The target was a putative MmcQ-like protein from Ketogulonicigenium.

Target sequence: MMQSIDLHAVTFEHAGAKLGVAMTQPFGPGADVFKLRDKMFCMTMTYQGAPAVTLKCDPERSRFLRDIHPSIIPGYHMNKQHWITVTAGPGVDADLLRFLLDEAYTLIWQSLPKAQRPPLAPG

Starting nanobody binder, numbered sequentially along its chain: EVQLVESGGGLVQAGGSLRLSCVASGIDSGLEFPAWYRQPPGNERDWVATIIVEDAMYADSVKGRFTVSRDNAKNTLYLQMNSLEPEDTATYYCWDLLPDIWGQGTLVTVSS

The two are predicted to dock like this:
Amino acid sequence: MMQSIDLHAVTFEHAGAKLGVAMTQPFGPGADVFKLRDKMFCMTMTYQGAPAVTLKCDPERSRFLRDIHPSIIPGYHMNKQHWITVTAGPGVDADLLRFLLDEAYTLIWQSLPKAQRPPLAPG
Amino acid sequence: EVQLVESGGGLVQAGGSLRLSCVASGIDSGLEFPAWYRQPPGNERDWVATIIVEDAMYADSVKGRFTVSRDNAKNTLYLQMNSLEPEDTATYYCWDLLPDIWGQGTLVTVSS
Repeated sequence: MMQSIDLHAVTFEHAGAKLGVAMTQPFGPGADVFKLRDKMFCMTMTYQGAPAVTLKCDPERSRFLRDIHPSIIPGYHMNKQHWITVTAGPGVDADLLRFLLDEAYTLIWQSLPKAQRPPLAPG
Repeated sequence: EVQLVESGGGLVQAGGSLRLSCVASGIDSGLEFPAWYRQPPGNERDWVATIIVEDAMYADSVKGRFTVSRDNAKNTLYLQMNSLEPEDTATYYCWDLLPDIWGQGTLVTVSS
């Protein structure tokens, strides 16, 4: 099932529900940026005319995901392997996207000083 | 450690053109998700143009007159401004989302 609008809807719903998350539009209506304590963990955007989501990702997971999903590509800055861009494609469904969003949030959460971390996310 | 430096501002007559440059420097230098903003005298900063990967986006007020572009080899973001109007008078700022930094600004004055 093609899910172009679902990528942004899933991200808005799932990332937007996480504790301590703020959403801003620093590029006008072109992209929604999700931050935890001023640190971005994901962004909705357009890539080559289609919906896409860029999110923080562990380098090992990024390499694995990019090997098996043609529609998951490195983030824009190639020398920083901590970001991926997800587009619609085979094997990319809402469950995978939610998992990746959880991981992105956790990576930023872990990077914060303990005093700034929201309470542990509900399991 | 990361700096954005704008240049190319100045005084220009209405109908004229200017090309602004923003050079990123430093270790892990930016332009991951860059944008141009402008702050007219006495007003807040307004978003002008963005280029994410290869997709350029513009505020309605500048569509068709301004073109954003980048040269990754030079780590430079450009703003070509054509058909300038007095309302384009502002300090123009380069901004990069990661690592969320601003340049010092470059003043553009469009006289009638």

All structures and binding effects described here were computed predictions, and none was measured.

## Variant 1

The binder changes Thr50Arg in CDR2 and Leu98Phe in CDR3 were together predicted to impair binding relative to the starting design, which remained the template. Both positions kept their partners, target Phe27 and Trp83, respectively. Elsewhere, binder Glu32 gained contacts, binder Phe33 exchanged target Phe27 for Met40, and binder Trp47 lost target Gly28. The cost could not be assigned to either change.

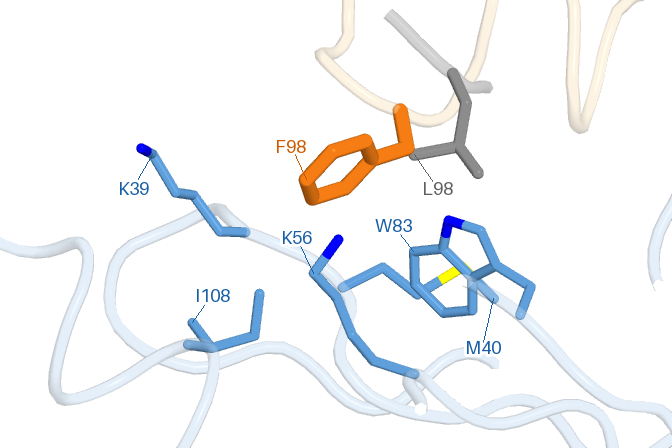
Leu98Phe with target Met40, Lys56 and Trp83; close-ups show the old side chain in gray, the new one in orange and target residues in blue. Dashes in these pictures mark polar contacts in a single prediction; the discussion ignores those that don't recur across predictions.

## Variant 2

Combining Asp28Gly in CDR1 with Thr50Arg was predicted to diminish binding, and the template was kept. Asp28 had only grazed target Lys80, and glycine was similarly marginal beside target Met78. Arg50 lay against target Phe27, as threonine had. A long, charged side chain may have suited this aromatic neighbor less well, but the contacts showed no clear cause.

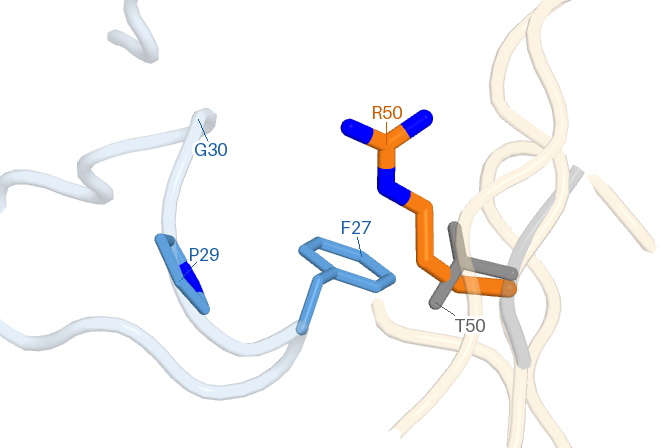
Thr50Arg with target Phe27, Pro29 and Gly30.

## Variant 3

Ala35Met in CDR1 and Asp100Trp in CDR3 were predicted to impair binding severely and were discarded. In the template, Ala35 rested against target Phe27, and Asp100 formed a salt bridge with target Lys35. The variant could not be placed reliably on the target, so its contacts were unknown. Crowding of target Phe27 and loss of the charge pair were both plausible causes.

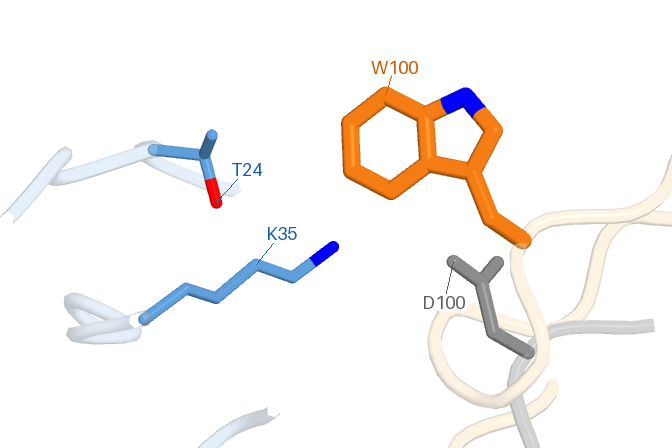
Asp100Trp with target Thr24 and Lys35.

## Variant 4

Two CDR2 changes, Ile52Val and Met57Lys, were predicted to diminish binding and were not retained. Ile52 had contacted target Phe27, whereas the shorter valine only brushed target Met45. Met57 had lain against target Gly30, whereas lysine scarcely reached that residue or target Thr46. The loss probably reflected looser nonpolar packing at one or both positions.

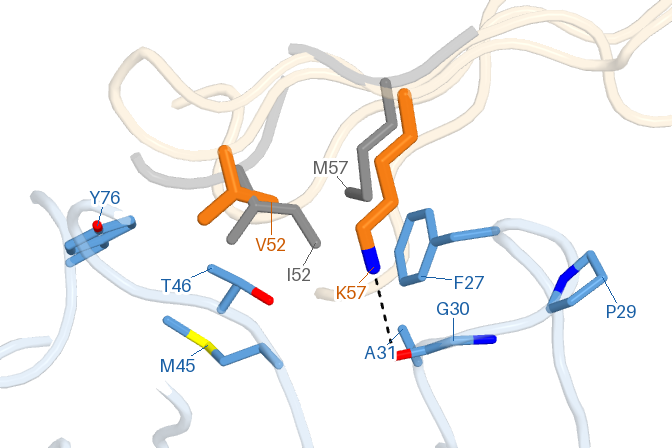
Ile52Val and Met57Lys with target Phe27, Gly30, Met45 and Thr46.

## Variant 5

Glu32Thr in CDR1 and Val53Tyr in CDR2 were predicted to improve binding, and this variant became the template. Position 32 gave up its hydrogen bonds and packing with target His77 and instead met target Met78. Tyr53 kept valine's contacts with target Tyr47 and Tyr76, reached target Met45, and hydrogen-bonded to target Thr85 and the Tyr76 backbone. Binder Asn72 also gained contact with target Tyr76. Tyrosine's large ring and hydroxyl plausibly suited this partly polar surface, although the two changes were not tested separately.

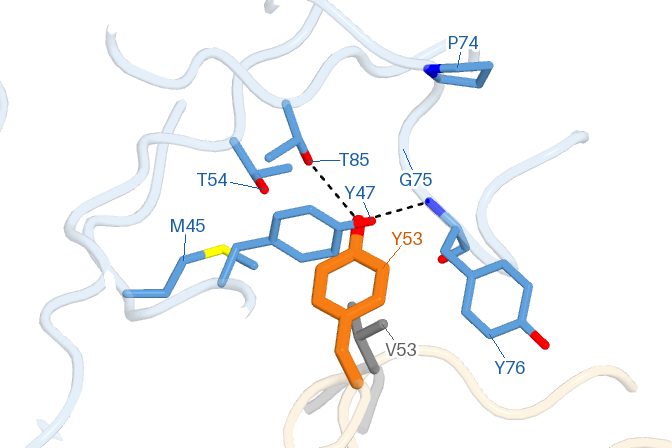
Val53Tyr with target Met45, Tyr47, Tyr76 and Thr85.

## Variant 6

On the new template, Asp28Gly and Thr50Arg were predicted to impair binding and were again set aside. Asp28 had rested against target Lys80, while glycine made only glancing contact with target Asn79. Arg50 stayed on target Phe27, but binder Met57 and Asn72 lost target Gly30 and Tyr76, respectively. All three variants with Arg50 had now fared worse, which cast suspicion on the arginine without isolating it.

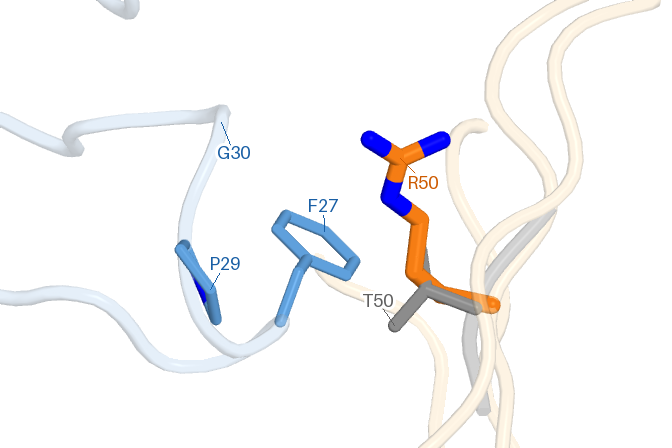
Thr50Arg beside target Phe27, Pro29 and Gly30.

## Variant 7

Pro34Val in CDR1, paired with Leu98Phe, was predicted to boost binding, and both changes entered the template. Position 34 remained at the fringe of target Phe27. Leu98 had contacted target Met40, Met78 and Trp83, whereas Phe98 lay against target Tyr76 and Trp83, aromatic neighbors that may have favored a ring.

Binder Trp47 and Thr50 gained hydrogen bonds to the target Phe27 backbone, and Trp47 reached target Pro29. Meanwhile, binder Thr32 lost target Met78, and binder Tyr53 lost target Tyr76. The benefit may thus have involved a wider settling of the interface.

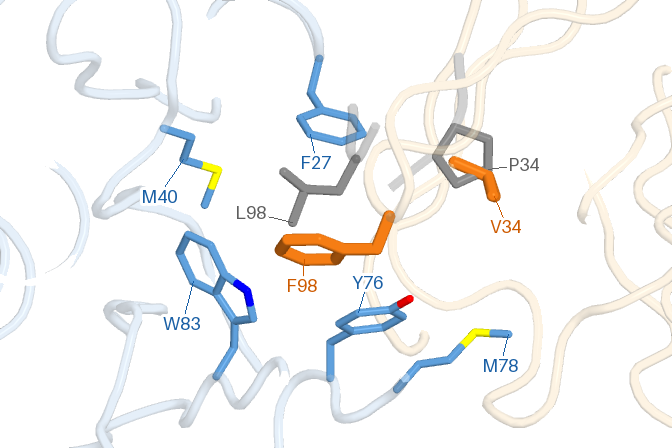
Leu98Phe and Pro34Val with target Phe27, Met40, Tyr76, Met78 and Trp83.

## Variant 8

Introducing Tyr53Met and Phe98Ile was predicted to diminish binding, so the template stood. Tyr53 had contacted target Met45, Tyr47, Ile73 and Thr85, with hydrogen bonds to target Thr85 and the Pro74 backbone. Methionine preserved most of this packing but lost Ile73 and the hydrogen bonds. Ile98 retained target Tyr76 and Trp83, while binder Asp55 lost its hydrogen bond to target Thr46. The missing polar contacts offered a likely explanation.

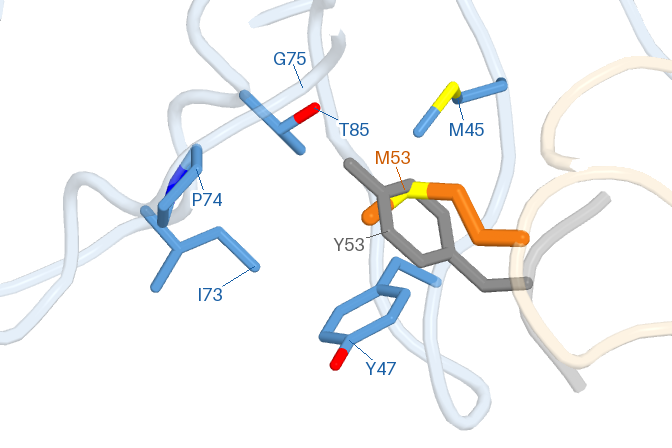
Tyr53Met with target Met45, Tyr47, Ile73, Pro74 and Thr85.

## Variant 9

Tyr53Val with Phe98Ile was predicted to diminish binding greatly, and neither was kept. Val53 touched only target Tyr47 and Tyr76, without tyrosine's hydrogen bonds. Ile98 contacted target His77 and Trp83 and made a backbone hydrogen bond to that histidine. Binder Phe33 lost target Thr54, and binder Trp47 and Asp55 lost hydrogen bonds. Gains elsewhere, including a salt bridge from binder Asp100 to target Lys35, evidently did not compensate. Since variant 8 also carried Ile98, valine appeared poorer than methionine at position 53, perhaps for lack of reach.

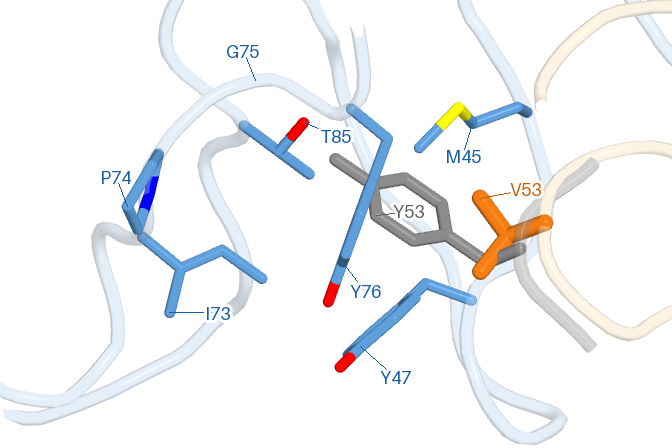
Tyr53Val with target Met45, Tyr47, Tyr76 and Thr85.

## Variant 10

Ser29Met in CDR1 and the reversion Phe98Leu were predicted to impair binding markedly, leaving the template unchanged. Ser29 had rested against target Tyr76, but methionine found no stable partner. Leu98 kept target Trp83 while also losing Tyr76, and binder Asp55 no longer hydrogen-bonded to target Thr46. Withdrawal of both changed positions from target Tyr76 may have accounted for the large effect.

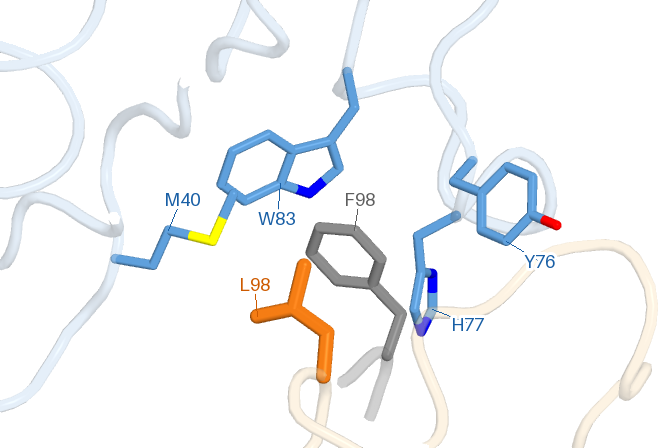
Phe98Leu with target Met40, Tyr76, His77 and Trp83.

## Variant 11

The variant carrying Ile52Thr and Phe98Asp was predicted to have sharply diminished binding and was dropped. Ile52 had contacted target Phe27 and Met45, and Phe98 had contacted target Tyr76 and Trp83. The binder now sat differently, with Thr52 hydrogen-bonded to target His77 and Asp98 against target Met40. Placing polar and charged groups at two hydrophobic contacts probably made the earlier arrangement unfavorable.

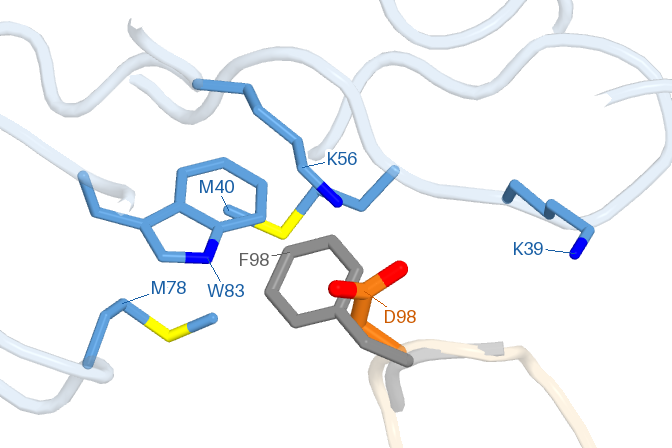
Phe98Asp with target Lys39, Met40, Lys56 and Trp83, with the old binder superimposed on the new pose.

## Variant 12

Together, Tyr53Arg and the CDR3 change Leu97Asp were predicted to impair binding severely, and the template was retained. No reliable model of the complex emerged, so only the old contacts could be interpreted. Leu97 had lain against target Phe27 and Met40, where burying a carboxylate would probably be costly. Arginine may also have been unable to reproduce tyrosine's fit among target Met45, Tyr47, Ile73 and Thr85.

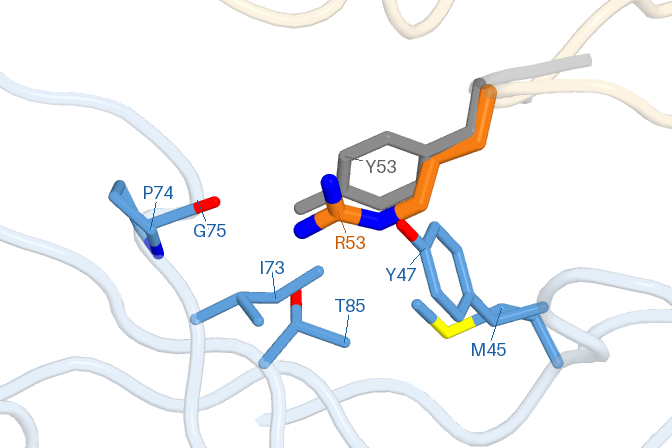
Tyr53Arg with target Met45, Tyr47, Ile73 and Thr85, with the variant superimposed on the template's pose.

## Variant 13

In CDR1, Asp28Asn and Phe33Leu were predicted to diminish binding and were not adopted. Position 28 lost only a faint contact with target Met78. Leu33 kept target Phe27 and Met43 but, unlike phenylalanine, did not reach target Thr54 or Gly75. Binder Ala35 lost target Phe27, and binder Tyr53 lost target Ile73 and its hydrogen bond to the Pro74 backbone. The ring at position 33 may therefore have both filled space and supported neighboring contacts.

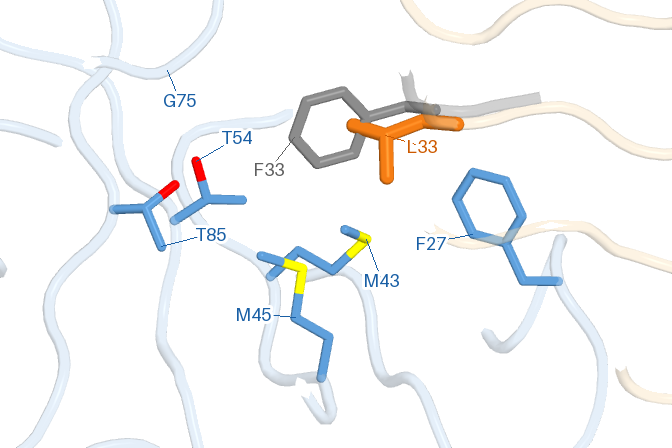
Phe33Leu with target Phe27, Met43, Thr54 and Gly75.

## Variant 14

Ser29Asp combined with Thr50Met was predicted to impair binding greatly, and both were rejected. Asp29 stayed against target Tyr76, placing a charge beside the ring. Met50 still touched target Phe27 but lacked threonine's hydrogen bond to its backbone, and binder Phe33 lost target Thr54. The added charge, the replacement of a small hydrogen-bonding side chain, or both could have been responsible.

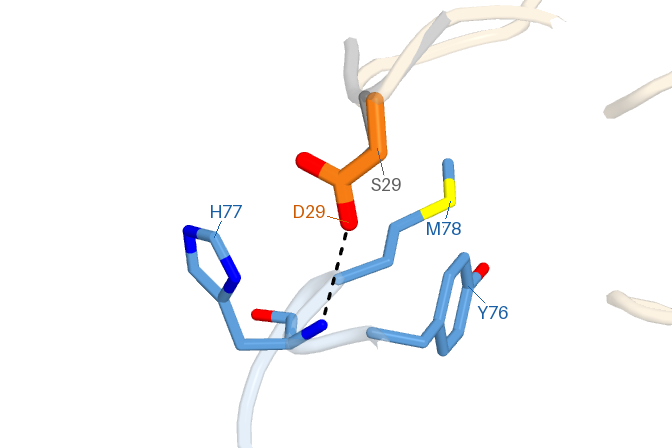
Ser29Asp with target Tyr76, His77 and Met78.

## Variant 15

The CDR1 changes Gly26Phe and Val34Ala were predicted to improve binding and were carried into the template. Gly26 had scarcely reached target Met78, whereas phenylalanine settled against it, a pairing of ring and methionine that is often favorable. Position 34 remained marginal to target Phe27. Binder Asp55 also gained contacts with target Tyr47 and Gln48 and a hydrogen bond to the target Gly49 backbone. The contacts pointed more toward Phe26 than Ala34, without separating their effects.

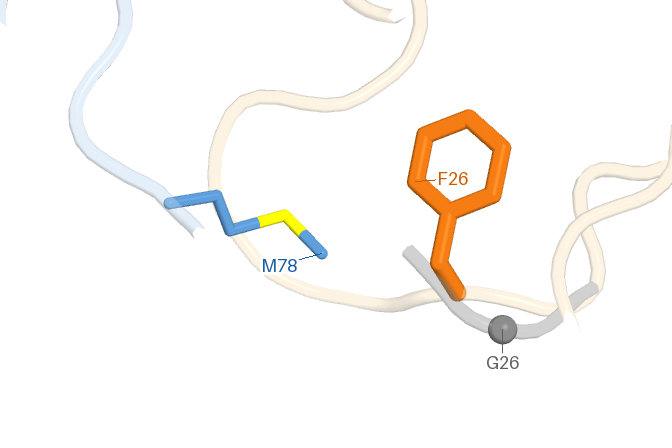
Gly26Phe with target Met78.

## Variant 16

Asp28Gly and the reversion Ala34Val were predicted to leave binding essentially unchanged, and the template was kept. Before and after, positions 28 and 34 only skimmed target Met78 and Phe27, respectively. Binder Leu97 lost target Met43 without evident cost. This tolerance suggested that Thr50Arg had been the main liability in variants 2 and 6, although the templates differed.

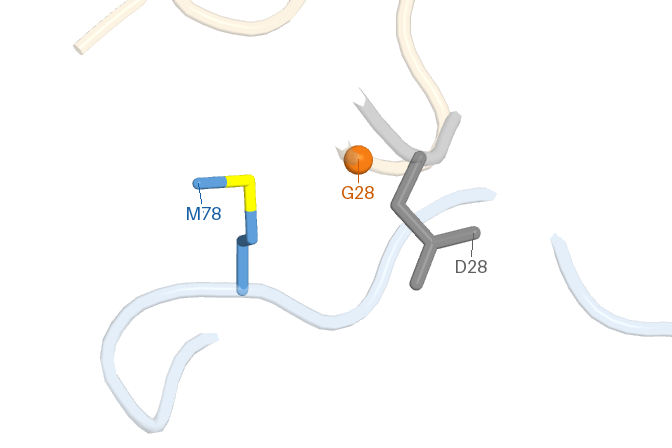
Asp28Gly with target Met78.

## Variant 17

With Phe33Tyr and Ala34Val, binding was predicted to stay about the same, so neither was adopted. Tyr33 preserved the ring's contacts with target Phe27, Met43 and Thr54, added target Gly75, and hydrogen-bonded to target Thr54 and Thr85. Position 34 remained peripheral. The new hydrogen bonds may only have repaid the cost of removing the hydroxyl from water.

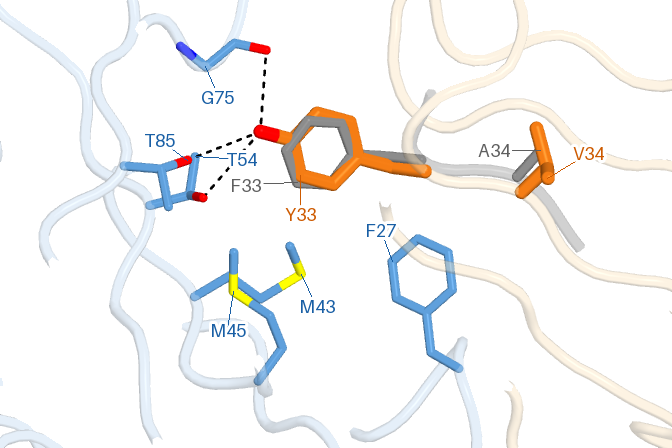
Phe33Tyr and Ala34Val with target Phe27, Met43, Thr54 and Thr85.

## Variant 18

Tyr53Val and Glu54Asp in CDR2 were predicted to diminish binding sharply, and the template stood. Neither residue at position 54 had a stable target contact. Val53 met target Tyr47 and Tyr76 but lost tyrosine's hydrogen bonds and its packing with target Met45, Ile73 and Thr85. Binder Phe33 exchanged target Thr54 for Tyr76, and binder Asp55 lost target Tyr47 and its hydrogen bond to target Thr46. As in variant 9, removal of the tyrosine was the likeliest cause.

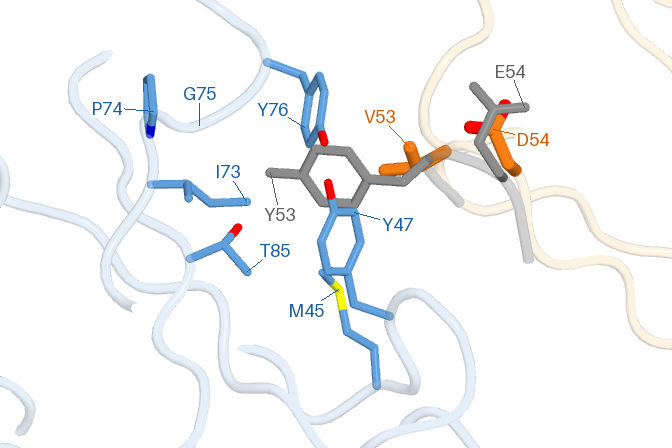
Tyr53Val and Glu54Asp with target Met45, Tyr47, Ile73, Tyr76 and Thr85.

## Final design and target preferences

Variant 15 was the best design overall and was predicted to bind far better than the starting nanobody. It carried Gly26Phe, Glu32Thr, Pro34Ala (by way of valine), Val53Tyr and Leu98Phe, and its interface was modelled with confidence.

Final sequence: EVQLVESGGGLVQAGGSLRLSCVASFIDSGLTFAAWYRQPPGNERDWVATIIYEDAMYADSVKGRFTVSRDNAKNTLYLQMNSLEPEDTATYYCWDLFPDIWGQGTLVTVSS

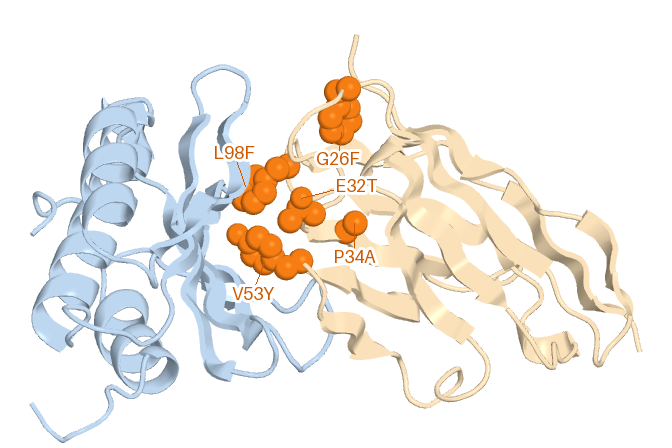
The final complex, with the target in pale blue, the binder in pale orange and side chains that differ from the start as orange spheres.

The predictions favored a largely hydrophobic enclosure for target Phe27, built from binder Phe33, Ala35, Trp47, Ile52, Trp95 and Leu97. Binder Tyr37, Trp47 and Thr50 added hydrogen bonds to the target backbone at Pro26 and Phe27. Tyrosine was preferred at binder position 53, where it combined packing against target Met45, Tyr47 and Ile73 with hydrogen bonds to target Pro74 and Thr85, while binder Asp55 engaged target Thr46 through Gly49. The favored binder also placed Phe98 against target Met40, Tyr76 and Trp83, Phe26 against target Met78, and the small, neutral Ser29 beside target Tyr76.

Binder positions 28 and 34 appeared tolerant, and position 33 accepted phenylalanine or tyrosine. Because changes came in pairs, these individual preferences remained inferences. Within that limit, the predictions argued against long side chains at binder positions 35 and 50, smaller or nonaromatic ones at 33, 53 and 98, shortening of Ile52, and new charges within the hydrophobic contacts.